# Side-chain swaps in a nanobody against a hemin receptor

The target is the hemin receptor of Pyruvatibacter mobilis, possibly a single domain of it: MTPEQVDVVRSSFEVVADRADDAARHFYKKLFSIAPEVRPMFTSDMKAQGRMFVSMLSNVVDRLDRPEEIAPLLEGLAIRHRDYGVRPEHYGPVGAALLYAIAYVHQDEFNREIRGAWVEAFSLLANGMIESAENQVFSSTAAE

The starting binder is a nanobody (VHH): EVQLVESGGGLVQAGGSLRLSCVASGISYNITFMAWYRQPPGNERDWVATIISGRILYADSVKGRFTVSRDNAKNTLYLQMNSLEPEDTATYYCWDQLYDIWGQGTLVTVSS

Predicted structure:
Amino acid sequence: MTPEQVDVVRSSFEVVADRADDAARHFYKKLFSIAPEVRPMFTSDMKAQGRMFVSMLSNVVDRLDRPEEIAPLLEGLAIRHRDYGVRPEHYGPVGAALLYAIAYVHQDEFNREIRGAWVEAFSLLANGMIESAENQVFSSTAAE
Amino acid sequence: EVQLVESGGGLVQAGGSLRLSCVASGISYNITFMAWYRQPPGNERDWVATIISGRILYADSVKGRFTVSRDNAKNTLYLQMNSLEPEDTATYYCWDQLYDIWGQGTLVTVSS
């Protein structure tokens, strides 16, 4: 990501954070619409889930220019998602749901620049989570 | 303005091969989040494979038989389908996940 794209994502996230409940609700609504099979994986209160989603996104956005600090965060996420039964086919729907939620809370202010910056940010996140999941598959089978 | 066009579908005998293409137009794609999906006749759309930042993930049903590749100079995503089976019969679509754009689809028919 360029420094300009990092700034765009951070400014965009201020809008998301100001409308955190709406952003989270629309994220999960879209996700469950695209991939209904993931709904049983969510057993806690959806309002609490929404707060965790926005909090996690905040932590990632804050560290976009420090990738060495993101890697441990993504490893923890990948472990929890594997434990919930998340499969490779879910990475696409998650990205689509994220962009949908961001577009929703921005309304008419959502544009190609904001979309492009978030696409780059999601690229970093998804690649890190996929790497972590691949490493863990070999580790979990090596327990002799 | 961004458009995806699939091609390469057709009729093939079981055990055969086909190569599908998805050509992206309207923007330059150095980084993509694209997927192949398929919709068998009378059924829902199923995930086939995803490319994310140069990593490739496959559905268990196609792993080892299908291969995704990309030619960035041509803005083209490929799906090489080998050892085709009648259950692979479907309309195949490419999807740009983050721009939320689908192609029109290309029909693949595998005869027994």
């Amino acid at each position: 990501m360029t420094p300009e794209q990092v700034d765009v994502v951070r400014s965009s996230f201020e809008v998301v954070a100001d409308r955190a409940d709406d952003a989270a609700r629309h994220f999960y609504k879209k996700l469950f619409s695209i991939a209904p099979e993931v709904r049983p994986m969510f057993t806690s209160d959806m309002k609490a889930q929404g707060r965790m989603f926005v909090s996690m996104l905040s932590n990632v956005v804050d560290r976009l220019d420090r990738p060495e600090e993101i890697a441990p965060l993504l490893e923890g996420l990948a472990i929890r998602h594997r434990d919930y039964g998340v499969r490779p086919e879910h990475y696409g729907p998650v990205g689509a749901a994220l962009l949908y939620a961001i577009a929703y809370v921005h309304q008419d202010e959502f544009n190609r620049e904001i979309r492009g910056a978030w696409v780059e940010a999601f690229s970093l996140l998804a690649n890190g989570m996929i790497e972590s999941a691949e490493n863990q598959v070999f580790s979990s089978t090596a327990a002799e | 303005e961004v458009q995806l066009v699939e091609s390469g579908g057709g009729l093939v005998q079981a055990g055969g091969s086909l190569r599908l293409s998805c050509v992206a137009s309207g923007i330059s794609y150095n980084i993509t989040f694209m997927a192949w999906y398929r919709q068998p006749p009378g059924n829902e759309r199923d995930w086939v494979a995803t490319i994310i930042s140069g990593r490739i993930l496959y559905a268990d049903s196609v792993k080892g038989r299908f291969t995704v590749s990309r030619d960035n100079a041509k803005n083209t995503l490929y799906l090489q389908m080998n050892s085709l089976e009648p259950e692979d019969t479907a309309t195949y679509y490419c999807w740009d996940q983050l721009y939320d754009i689908w192609g029109q689809g290309t029909l693949v028919t595998v005869s027994s």

The site is largely helical. The binder's CDR1 loop meets target F122, CDR2 lies against target I130 and the acidic E131 and E134, and CDR3 reaches from target G92 to R115. Framework W47 rests on target P88 and E89, while framework D60 pairs with target R87. Numbering is sequential along each chain and follows no antibody scheme.

All structures and changes in binding come from calculation, not experiment. Each trial modifies the running best, initially the starting binder.

## Trial 1

The swaps are F33Y, I52V, S53P and L98D. Binder F33 touches target F122, I52 touches target I130, and S53 grazes target S123 and N127. Binder L98 sits among target G95, L99, V119 and F122, its backbone hydrogen-bonded to target R115.

Predicted affinity falls sharply, and the swaps are discarded. No reliable pose emerges. Charge in a nonpolar patch or a proline-constrained loop could be responsible, but neither is isolated.

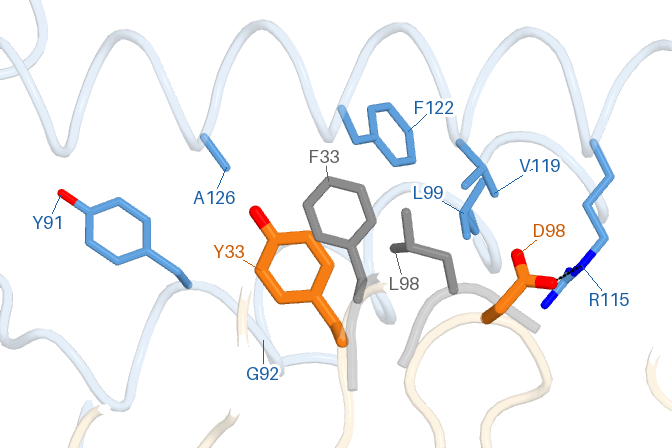
L98D and F33Y near target L99, V119 and F122, with old side chains gray, new ones orange and target residues blue. Only one of the repeated predictions is pictured each time, with dashes for its possible hydrogen bonds; a bond that most other predictions lack is treated as absent in the text.

## Trial 2

I52M replaces a CDR2 residue lying against target I130.

Predicted affinity is essentially unchanged, so the running best stands. Methionine keeps the contact, suggesting that either nonpolar shape serves. Elsewhere, binder R55 stops packing against target E131, and binder D60 loses its salt bridge.

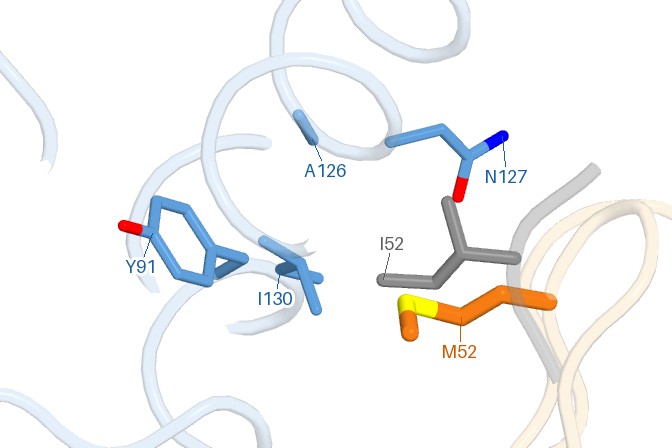
I52M beside target Y91, A126, N127 and I130.

## Trial 3

L98N and Y99L alter the CDR3 leucine in the target's nonpolar patch and the tyrosine resting on target R115.

The calculation has no clear preference, and neither swap is kept. Binder N98 retains the backbone hydrogen bond and contact with target V119, while binder L99 only brushes target R115. Binder Q97 moves its hydrogen bond from target G92 to G95 and gains packing against target G95 and A96, perhaps compensating.

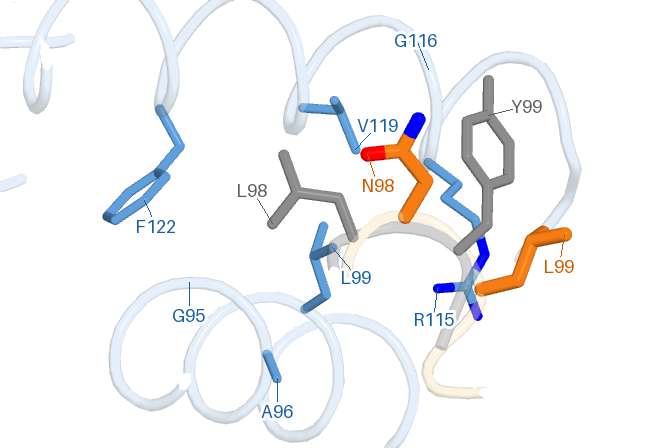
L98N and Y99L near target R115, V119 and F122.

## Trial 4

F33R replaces the ring on target F122, and Q97N shortens the side chain hydrogen-bonded to the backbone of target G92.

The pair is strongly disfavored by the calculation and dropped. The variant cannot be placed with confidence. Arginine may suit the nonpolar surface poorly, or asparagine may lack the necessary reach.

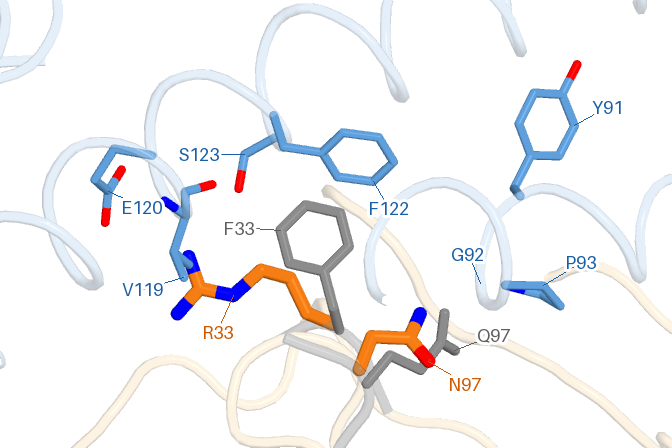
F33R and Q97N, laid onto the earlier design's pose, near target G92 and F122.

## Trial 5

F33L, R55K, L98D and Y99W come together. The original binder residues touch, respectively, target F122; target I130, E131 and E134; the patch around target L99; and target R115.

Predicted affinity holds roughly level, leaving the running best in place. Binder L33 meets target V119 and F122, and K55 keeps the salt bridge to target E131 but not E134. Binder W99 lies against target R115, with which binder D98 now forms a salt bridge. That pairing may offset the lost leucine packing, so aspartate here is tolerable in some company.

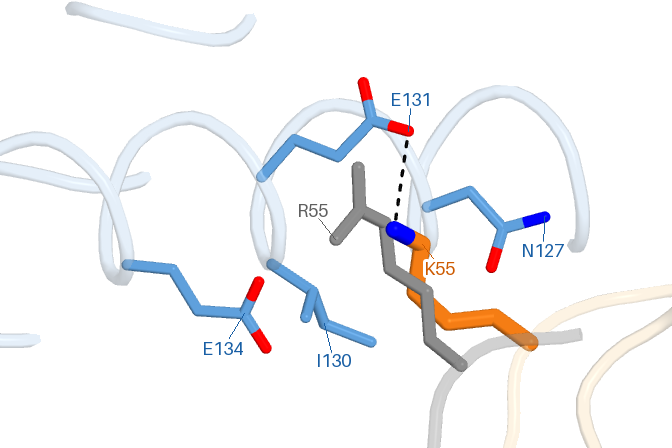
R55K beside target N127, I130, E131 and E134.

## Trial 6

F33S removes the ring that contacts target F122.

The variant is about equal by the score and is not adopted. Serine scarcely reaches target F122, and binder Q97 loses its hydrogen bond. The phenylalanine apparently contributes little in this setting.

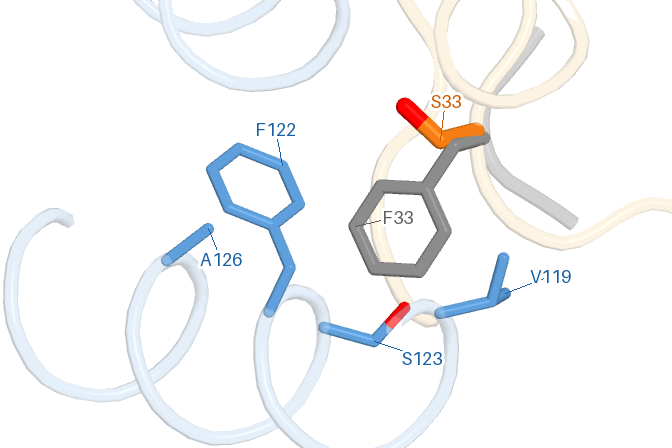
F33S near target V119, F122, S123 and A126.

## Trial 7

L57Q changes a CDR2 residue touching target P88 and I130, while W95L changes a CDR3 residue touching target A96.

Predicted affinity is lower, and both swaps are set aside. There is no dependable pose to inspect, but each reduces nonpolar surface, a plausible cost.

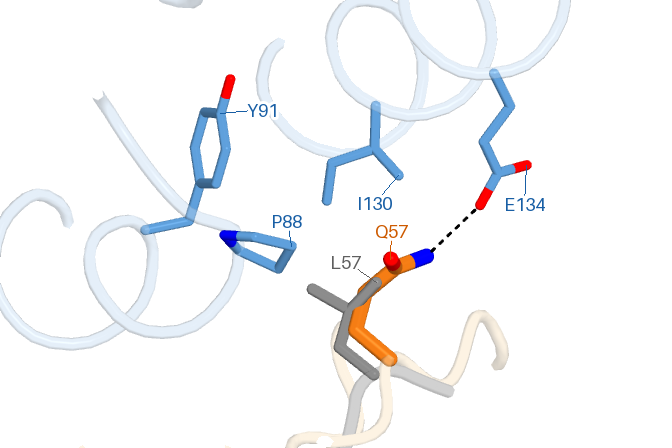
L57Q near target P88, Y91 and I130.

## Trial 8

F33H alters the ring on target F122, and R55Y replaces the arginine paired with target E131 and E134.

The variant is inferior by the score and is not retained. Its placement is uncertain. Losing a positive charge beside two glutamates could matter, although the two swaps cannot be separated.

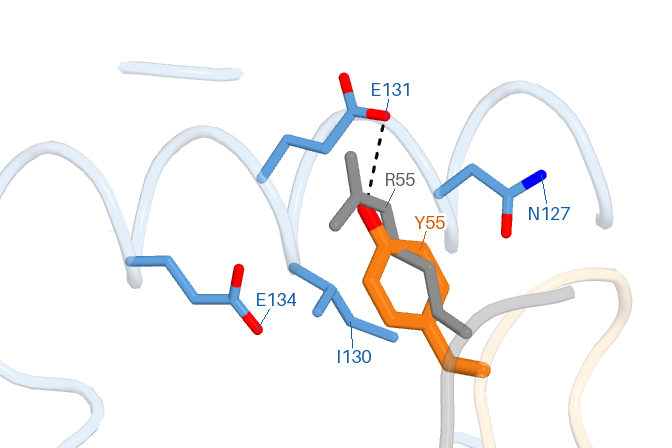
R55Y beside target I130, E131 and E134.

## Trial 9

F33Y accompanies three CDR2 swaps, S53T, R55K and L57Q. Binder F33 touches target F122, S53 skims target S123 and N127, R55 pairs with the target glutamates, and L57 spans target P88 and I130.

Predicted affinity falls steeply, so the starting binder remains the running best. No trustworthy contacts are available to explain this. F33Y and L57Q each appear in an earlier disfavored combination, which makes them suspects but proves nothing.

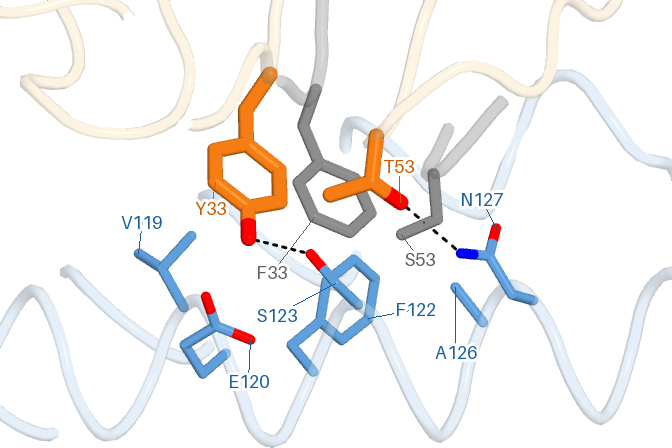
F33Y and S53T near target F122, S123 and N127.

## Trial 10

I52E, Q97Y, L98M and Y99E replace residues that contact target I130, G92, the L99 patch and R115, respectively.

The set is disfavored by the calculation and discarded. The pose is unresolved, though a carboxylate against nonpolar target I130 is one possible liability.

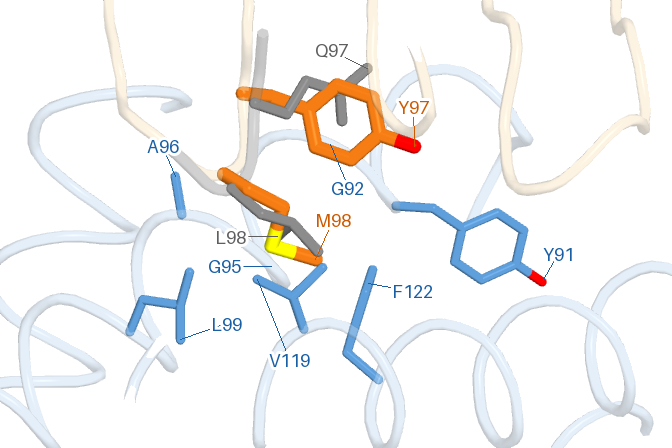
L98M and Q97Y near target G92, L99, V119 and F122.

## Trial 11

F33E puts an acidic side chain in place of the ring on target F122.

Predicted affinity falls, and the swap is rejected. No convincing pose is found. Since serine is tolerated, the penalty probably comes from bringing charge to a largely nonpolar surface rather than from losing the ring.

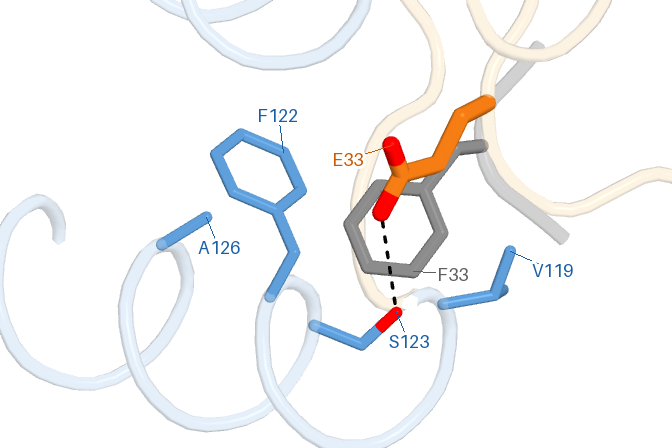
F33E near target V119, F122, S123 and A126.

## Trial 12

F33W enlarges the ring on target F122, and Y99K replaces the tyrosine against target R115.

Predicted affinity rises greatly, and this variant becomes the running best. Binder W33 spreads across target G92, G95, F122, S123 and A126, and hydrogen-bonds to target S123. Binder K99 brings a like charge near target R115. Binder R55 gains contact with target N127, while the binder's D60 salt bridge, Q97 hydrogen bond and W95 contact with target A96 disappear. An indole bridging two helices is the likelier source of the gain, but neither swap is tested alone.

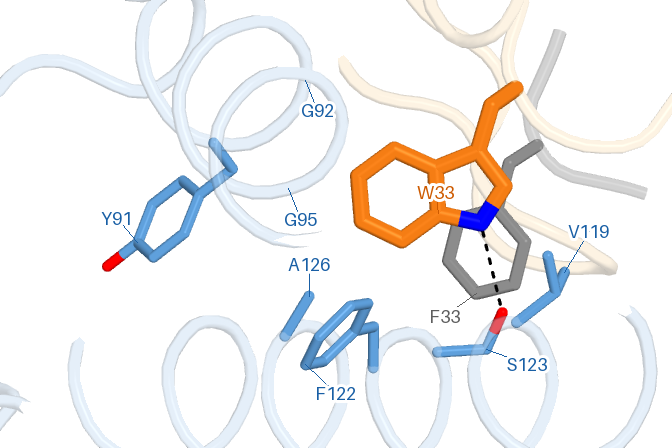
F33W among target G92, G95, F122, S123 and A126.

## Trial 13

L98M replaces a leucine that now touches target A96, L99 and V119.

The swap is favored by the calculation and carried forward. Methionine contacts target G95, L99 and V119, and its backbone hydrogen-bonds to target R115. Binder W95 also regains target A96. The flexible, unbranched chain may let CDR3 settle more closely while still covering the nonpolar patch.

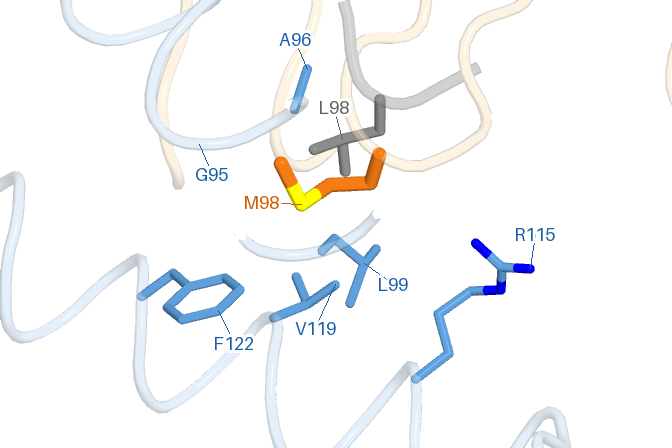
L98M among target G95, L99, R115 and V119.

## Trial 14

The swaps are Y29A, W33H, Q97F and K99R. Binder Y29 has no persistent target contact, W33 bridges the helices bearing target G92 and F122, Q97 touches target G92, and K99 grazes target R115.

Predicted affinity is higher, and all four enter the running best. Binder H33 keeps the hydrogen bond to target S123 and touches target V119, while F97 spans target G92 and F122. Binder R99 lies against target R115 despite their like charges, and A29 remains without a steady partner. Binder I52 and L57 both gain target Y91, and I52 also reaches target F122, although CDR2 loses hydrogen bonds to target S123 and N127.

The phenylalanine may take over surface vacated by the tryptophan, but no single swap can be credited.

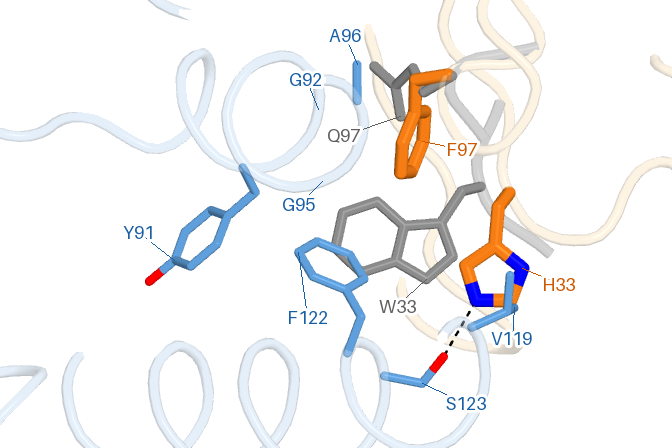
W33H and Q97F near target G92, V119, F122 and S123.

## Trial 15

R99L removes the positive side chain lying against target R115.

Predicted affinity hardly moves, and the arginine stays. Leucine keeps the contact without the charge, suggesting that repulsion here costs little.

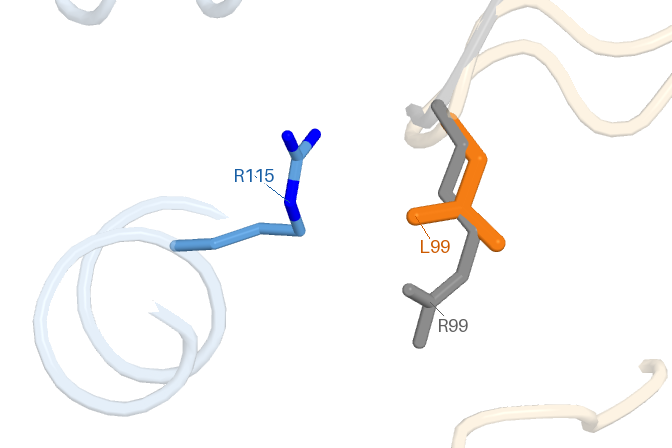
R99L beside target R115.

## Trial 16

R55P and W95P introduce prolines. Binder R55 touches target I130 and pairs with target E134, while binder W95 covers target I34, G92, P93 and A96.

The variant is far inferior by the score and is discarded. Binder P55 touches only target N127, and P95 has no lasting contact. The lost salt bridge, lost aromatic packing and backbone constraint could all contribute.

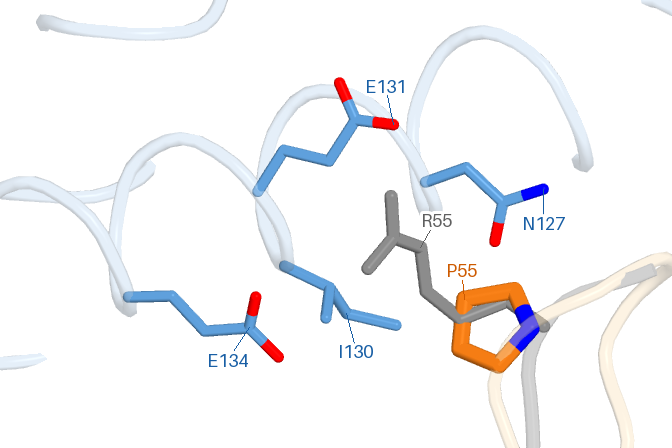
R55P near target N127, I130, E131 and E134.

## The resulting design and what the target favors

The overall best comes from trial 14 and differs from the start by Y29A, F33H, Q97F, L98M and Y99R. Its predicted affinity is much higher, and its interface is modelled with confidence.

Final sequence: EVQLVESGGGLVQAGGSLRLSCVASGISANITHMAWYRQPPGNERDWVATIISGRILYADSVKGRFTVSRDNAKNTLYLQMNSLEPEDTATYYCWDFMRDIWGQGTLVTVSS

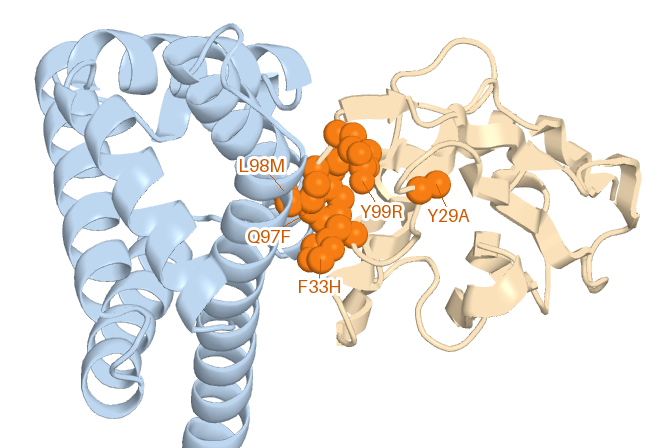
The final complex, with the target pale blue, the binder pale orange and side chains that differ from the start as orange spheres.

The predictions favor a nonpolar center supplied by CDR3: aromatic W95 and F97 around target G92, and flexible M98 against target L99, V119 and F122. At binder position 33, the favored designs carry a ring that hydrogen-bonds to target S123, either tryptophan or, alongside F97, histidine. Nonpolar binder W47, I52 and L57 extend the packing across target P88, Y91 and I130.

Polar contacts surround this center. Binder R55, D60 and D100 pair with target E134, R87 and K30, respectively, and binder S28 hydrogen-bonds to target R112. Of these, only position 55 is varied, and a positive side chain appears preferable there. Binder position 99 accepts varied chemistry.

The calculation argues most directly against glutamate at binder position 33. On the weaker evidence of combined swaps, it also discourages arginine or tyrosine there, glutamate at 52, glutamine at 57, loss of W95, and prolines in the contacting loops.